Stepwise edits to a minibinder against a DUF3127 domain-containing protein

The target was a DUF3127 domain-containing protein from the Bacteroidota/Chlorobiota group.

Target sequence: MANAFDITGTIQAIMDTTQVTDTFKKREFVLEIADGNYPQSIKFQVTQDRTALLDNYKLGNQVKVTFNLKGRQFQRKDGTVDYWLNLECWRIESVQAGGPDTGTTDYSQIQPAVAGNISDDLEDLPF

Starting binder sequence: GSFRERLLRRIERAIDRMLREQGFDRRSSRERRRLRRELIEYFEWLIDNFLQNHDPSFVISLYLEMREEFPEVNLREVGRVFFDGLRRYQ

Co-folded model of the target and the binder:
């Protein structure tokens, strides 16, 4: 909870799923986030079963993503210190633009479910 | 043996199998020895980083970085041995 954040943005890119091992996969996507005169293109990652959630979205969709900031100081192979950062997304929700008219309610009731899990425990991990 | 030592032994065997299956046993002995040494050093580094921080996304990011350093080999099977070994860490 203290390390859970959300942000609304427009899907700018959806990368192909990468099969890292026989039992682990990940997928990256990019949101364009409004920031005054300088929109930001921010890359997020989903893993395992959550990679399929992006099949329900297209470029240009407006979504709210919920994610964790994951980071670690580590020593690179050459001995220098570096910092790892990962925006690990675990929930994606459509942001529906409300129309001034009331004629679109039927479609809004059949939305893809966006599943999320706040726990970062070892479930769905390659190890 | 320790978890580290047992996993390294499995990885060394997997590297030797991979080099043989991918034709490196018929190439320069110097090149085969270099690849073997470098791969073992990289996997030692990955294991040591795993032991400091068990975050799977972190370890996977490091593994993918390593994989880009060795485009001349297919590390699919060695990677499977590595991650299978990490999954058994208790």
């Amino acid at each position: 909870m203290a390390n859970a954040f959300d942000i609304t943005g427009t899907i700018q890119a959806i990368m192909d799923t990468t099969q890292v091992t026989d039992t682990f996969k990940k997928r990256e996507f990019v949101l364009e986030i409004a920031d005054g005169n300088y929109p930001q293109s921010i890359k997020f990652q989903v893993t395992q079963d959550r990679t399929a959630l992006l099949d329900n979205y297209k470029l240009g969709n407006q979504v709210k993503v919920t994610f964790n900031l994951k980071g670690r100081q580590f020593q690179r192979k050459d001995g220098t210190v570096d910092y790892w950062l990962n925006l690990e997304c675990w929930r994606i929700e459509s942001v529906q633009a409300g129309g001034p008219d009331t004629g679109t309610t039927d479609y809004s009731q059949i939305q893809p479910a966006v599943a999320g899990n706040i726990s970062d425990d070892l479930e769905d991990l390659p190890f | 043996g320790s978890f580290r030592e047992r996993l390294l032994r499995r990885i060394e065997r997997a590297i030797d199998r991979m080099l043989r299956e991918q034709g490196f046993d018929r190439r320069s002995s110097r090149e085969r020895r270099r690849l073997r040494r470098e791969l073992i050093e990289y996997f030692e580094w990955l294991i040591d980083n795993f032991l400091q921080n068990h975050d799977p996304s972190f370890v996977i990011s490091l593994y993918l970085e390593m994989r880009e350093e060795f485009p001349e080999v297919n590390l699919r099977e060695v990677g499977r041995v590595f991650f299978d070994g990490l999954r058994r860490y208790q």

All structures and binding outcomes described here were predicted by a model, and none was measured experimentally.

Step 1 applied F58→W, I60→M, Y63→L and L86→F to the starting binder, the initial baseline. On the target, F58 had touched R72, F74 and W84; I60 had touched V20, F24 and P126; and Y63 and L86 had met V20 and F127, respectively. The variant was a poorer predicted binder. It could not be placed reliably on the target, and no single edit could be blamed.

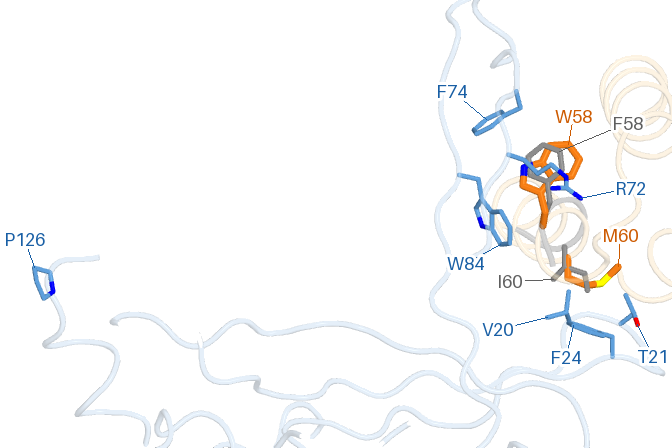
F58→W and I60→M near target V20, F24, R72, F74 and W84, with old side chains gray, new ones orange and target residues blue. In every panel, a dashed line is a polar contact in that particular model; the text counts only contacts that most of the models share.

Step 2 combined N53→G and Y63→V, at residues that had rested on target R72 and V20, respectively. By the model, binding became less likely. No dependable arrangement emerged; both edits trimmed contacting side chains, and glycine may also have loosened helix 2.

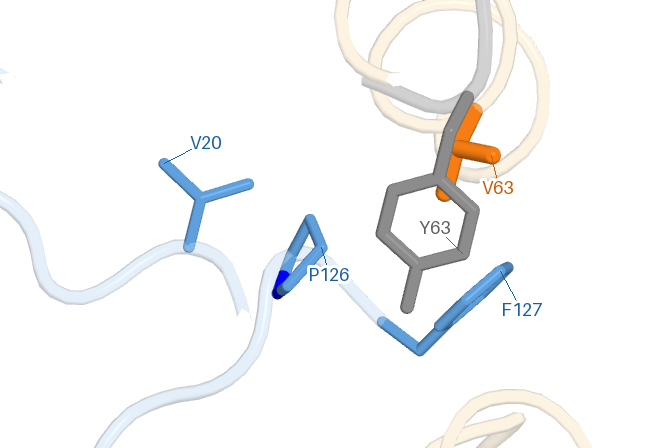
Y63→V with target V20, P126 and F127.

Step 3, V59→L, changed a helix 3 residue lying against target F127. Predicted binding was about the same, and the baseline stood. Leucine kept that contact, as suits a similar hydrophobic residue, and a new salt bridge from binder E41 to target K77 brought no evident benefit.

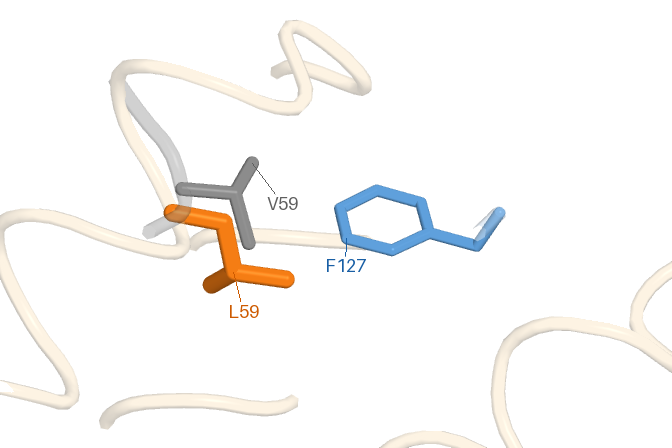
V59→L beside target F127.

Step 4 paired D55→R, at a loop residue grazing target K70 and W84, with L86→M, at a helix 4 contact with target F127. The result was a poorer predicted binder. Its placement was uncertain; arginine may have been repelled by target K70, although the edits were not separated.

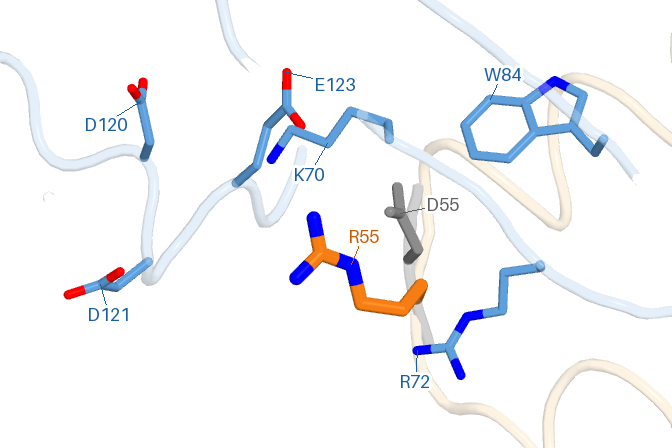
D55→R with target residues including K70, R72 and W84.

In step 5, S57→V replaced a helix 3 serine that touched target W84 and hydrogen-bonded to target E88. The design was about as likely to bind, by the model, and was not kept. Valine retained only the tryptophan contact, suggesting that the hydrogen bond was dispensable.

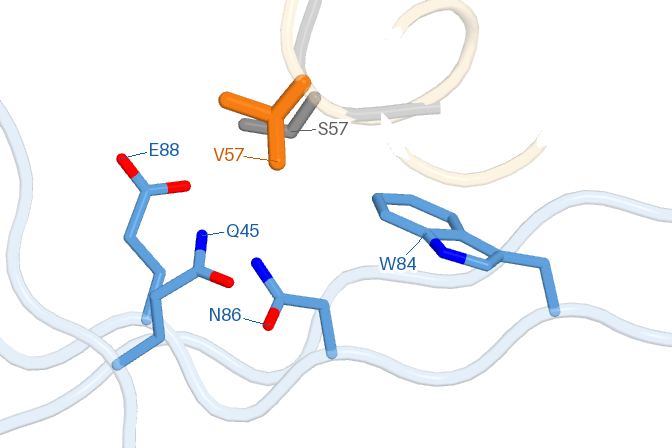
S57→V with target Q45, W84, N86 and E88.

Step 6 made S57→D at that serine and F58→L at its neighbor, which lay against target R72, F74 and W84. This was a better predicted binder and became the baseline. D57 formed a salt bridge with target K70 while still touching W84, and L58 kept the phenylalanine's partners. Elsewhere, binder R80 replaced R76 in pairing with target D22, and binder V59 left target F127. The new charge pair at position 57 plausibly helped, but neither edit was tested alone.

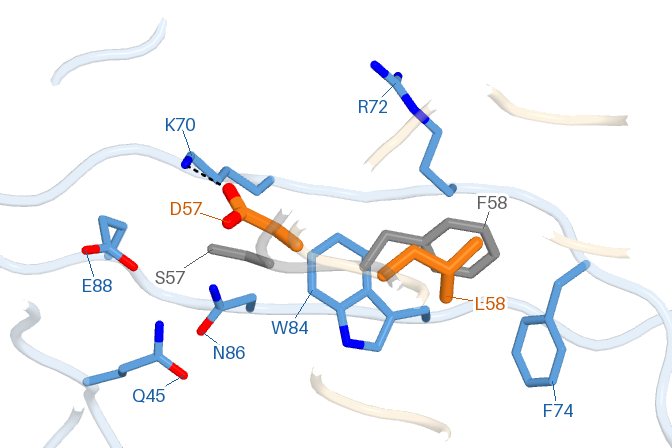
S57→D and F58→L with target K70, R72, F74, W84 and E88.

Step 7, S61→D, altered a serine one turn along helix 3 that both leaned on and hydrogen-bonded to target W84. The model made this design more likely to bind, and it became the baseline. Aspartate preserved both interactions and added a salt bridge to target K26, which probably explains the gain.

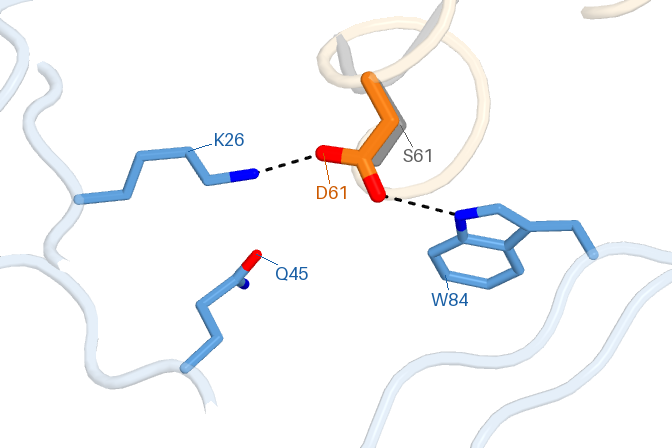
S61→D with target K26, Q45 and W84.

Step 8 introduced Q52→L in helix 2, where glutamine had only brushed target Q73 and Q75. Predicted binding hardly moved, so the baseline remained. Leucine just reached target Q73, consistent with a peripheral position.

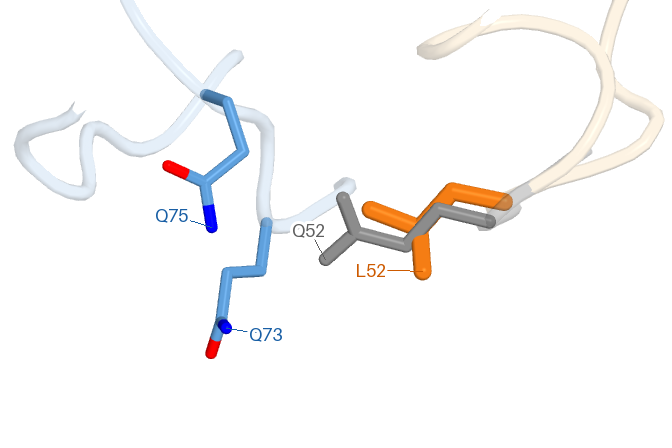
Q52→L near target Q73 and Q75.

Step 9 combined D55→M and Y63→L. In this baseline, D55 lay against target R72 in a salt bridge, while Y63 scarcely reached target V20. The variant was a comparable predicted binder and was set aside. M55 touched target R72 and W84, and L63 had no lasting partner. New interactions, including a salt bridge from binder E65 to target R76, may have offset the lost one.

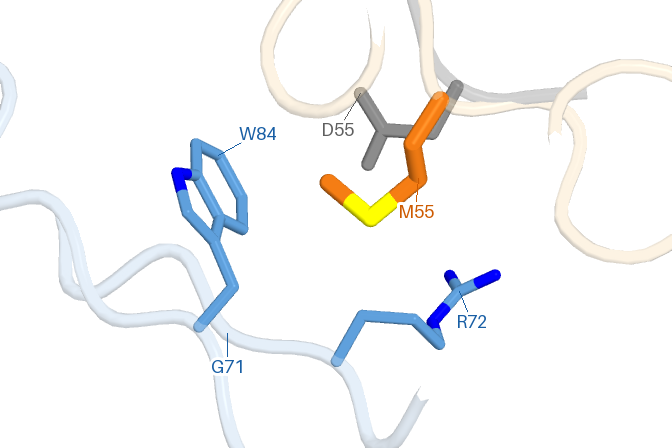
D55→M with target G71, R72 and W84, the old binder superimposed on the new pose.

In step 10, L62→M replaced a helix 3 leucine resting on target F74. A poorer predicted binder resulted. Methionine held no steady contact with the target, suggesting that the branched, less flexible leucine sat better against the ring.

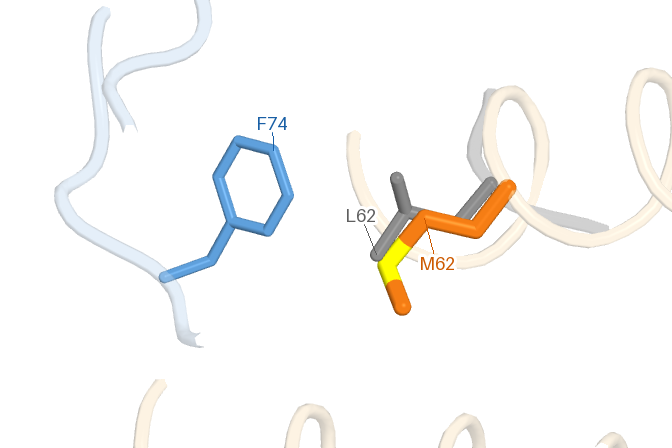
L62→M beside target F74.

Step 11, D61→Q, changed the aspartate that engaged target K26 and W84. By the model, the design was far less likely to bind. Glutamine lost the salt bridge and hydrogen bond and only grazed W84. Together with step 7, this suggested that the site suits a short hydrogen-bonding side chain, preferably a negative one.

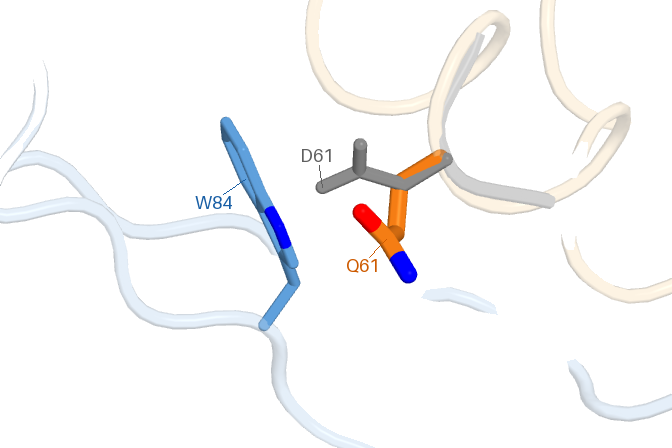
D61→Q beside target W84, the old binder superimposed on the new pose.

Step 12 made F83→H in helix 4, where phenylalanine touched target T21. The variant was a poorer predicted binder. Histidine touched the same residue, so the contacts did not explain the decline, though its more polar ring may have mattered.

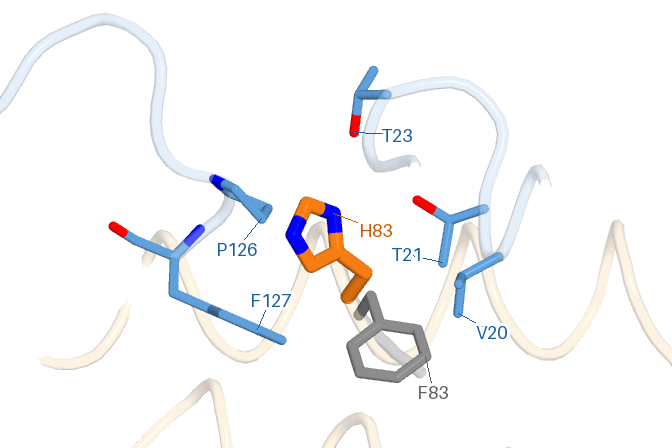
F83→H with target V20, T21, T23, P126 and F127.

Step 13 combined Y42→D, N53→E, D57→L and D61→L. Y42 had touched target K77, and N53 had met target R72 and the Q73 backbone. The two aspartates had paired with target K70 and K26 on either side of their contacts with W84. Binding was far less likely, by the model. No reliable complex was obtained. Removing both salt bridges was a plausible cause, given the sensitivity of position 61, but the other edits may have contributed.

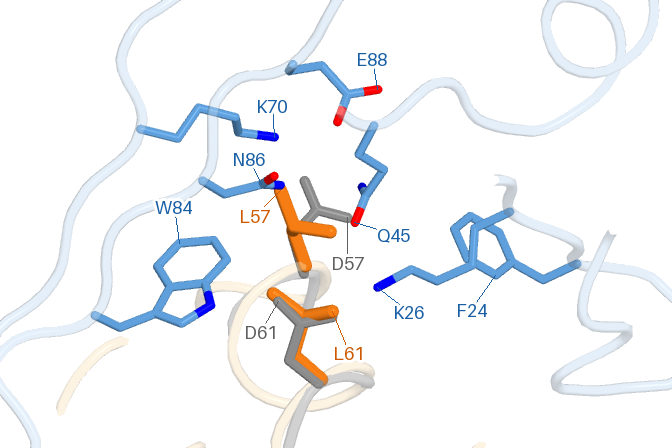
D57→L and D61→L with target K26, K70, W84 and E88, the variant superimposed on the earlier design's pose.

Step 14, E41→R, reversed a helix 2 charge that lay just within reach of target K77. The design was a similar predicted binder and was not adopted. Arginine found no stable partner, although binder Y42 gained a hydrogen bond to K77, so position 41 appeared to contribute little.

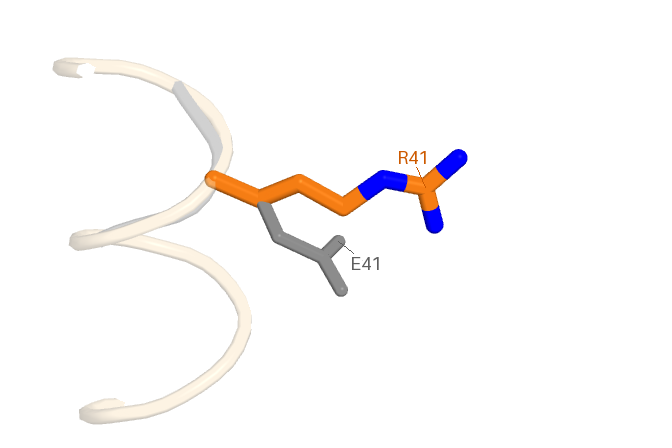
E41→R, the old binder superimposed on the new pose, with no target residue near enough to draw.

Step 15 joined E41→P, at the same marginal site, with R67→Q, at a helix 3 residue skimming target T18, Q19 and V20. The modelled likelihood of binding was little changed, and the baseline stayed. Neither new residue held a target contact. The binder shifted, and gains such as a salt bridge from its D55 to target K70 may have balanced losses such as its I60 contact with target V20.

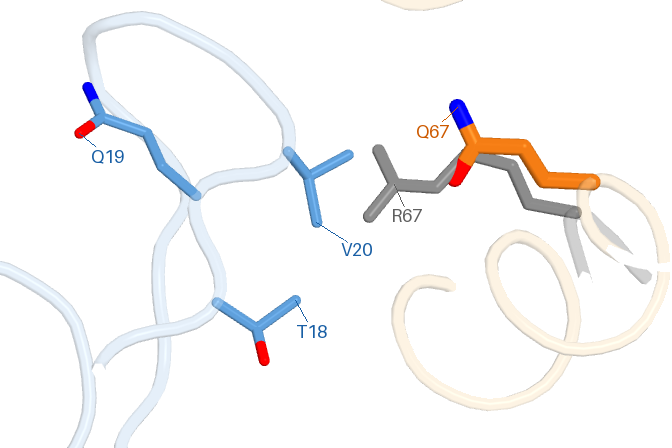
R67→Q near target T18, Q19 and V20.

In step 16, I60→A shortened a helix 3 side chain that lay on target V20 and F24. This gave a better predicted binder and a new baseline. Alanine kept only the F24 contact, so no added interaction explained the gain; less bulk may have let the helix settle more comfortably.

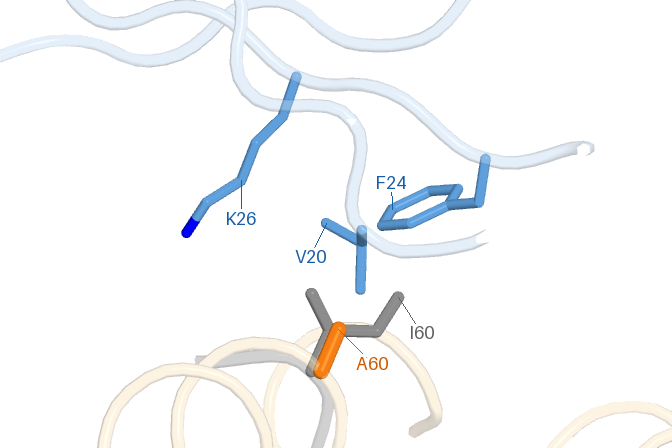
I60→A with target V20, F24 and K26.

Step 17, Y42→N, replaced the helix 2 tyrosine lying against target K77. The design was more likely to bind, by the model, and was carried forward. Asparagine hydrogen-bonded to K77, and binder E69 gained a salt bridge to it. These polar partners probably suited the lysine better than the aromatic ring had.

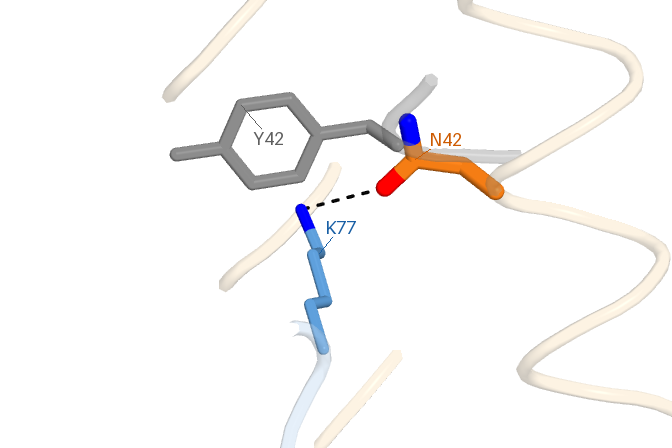
Y42→N beside target K77.

Step 18 made I11→V in helix 1, D48→N in helix 2, and L75→F and G79→A in helix 4. Only G79 had reached the target, lightly, at T21. The variant was a better predicted binder and became the baseline. Alanine likewise brushed T21 and the others stayed out of steady contact, leaving the gain unexplained by the interface. A steadier binder fold was possible, since alanine favors helices over glycine, but no edit could be singled out.

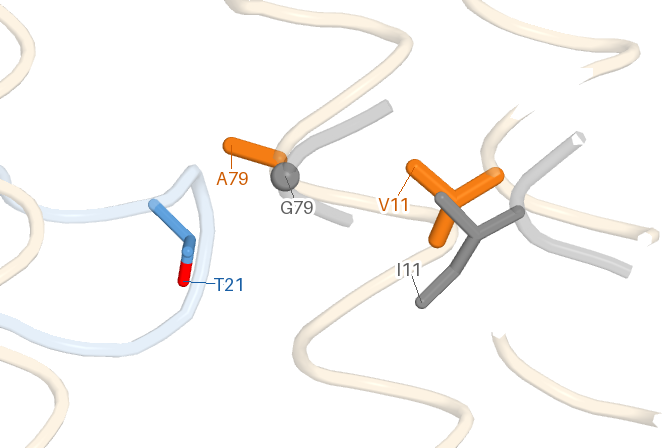
G79→A and I11→V, with target T21.

Step 19, L58→A, shortened the leucine set against target R72, F74 and W84. It produced a far poorer predicted binder. Alanine still touched R72 and W84 but lost F74, and a new contact from binder N49 to that ring did not compensate. The site apparently needed enough hydrophobic bulk to span the patch.

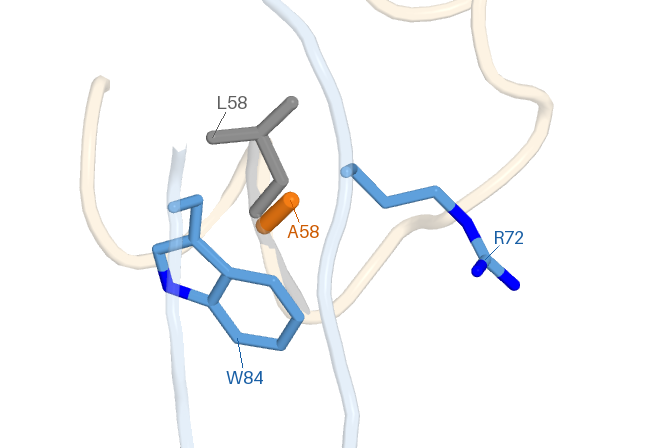
L58→A with target R72 and W84, the old binder superimposed on the new pose.

The best design was that of step 18, a far better predicted binder than the start, with a confidently modelled interface. It carried I11→V, Y42→N, D48→N, S57→D, F58→L, I60→A, S61→D, L75→F and G79→A.

Final binder sequence: GSFRERLLRRVERAIDRMLREQGFDRRSSRERRRLRRELIENFEWLINNFLQNHDPDLVADLYLEMREEFPEVNFREVARVFFDGLRRYQ

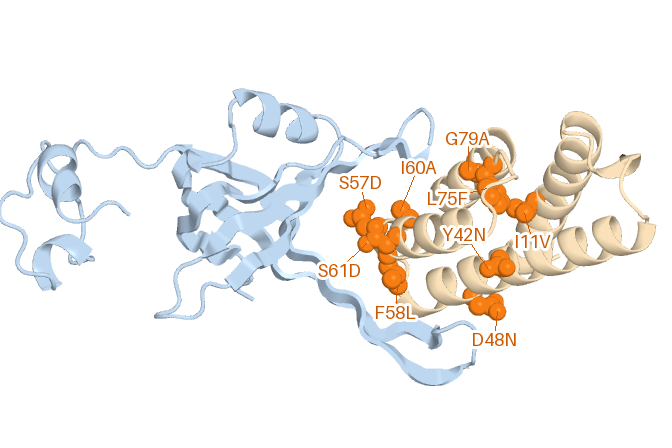
The whole final complex, with the target pale blue, the binder pale orange and side chains that differ from the start as orange spheres.

Overall, the predictions favored an interface centered on binder helix 3, matching the target's exposed aromatic rings and the lysines beside them. They favored aspartate at position 61 for target K26 and W84, and, as a pair, aspartate at 57 for target K70 with leucine at 58 across target R72, F74 and W84. They also preferred leucine at 62 against target F74, a small alanine at 60 against target F24, asparagine at 42 for target K77, and phenylalanine at 83 against target V20 and T21. Binder positions 41, 52 and 59 tolerated the edits tried without benefit. The changes to avoid, by the model, were chiefly replacing D61 with a longer neutral side chain and shrinking L58 to alanine, followed by methionine at 62 and histidine at 83.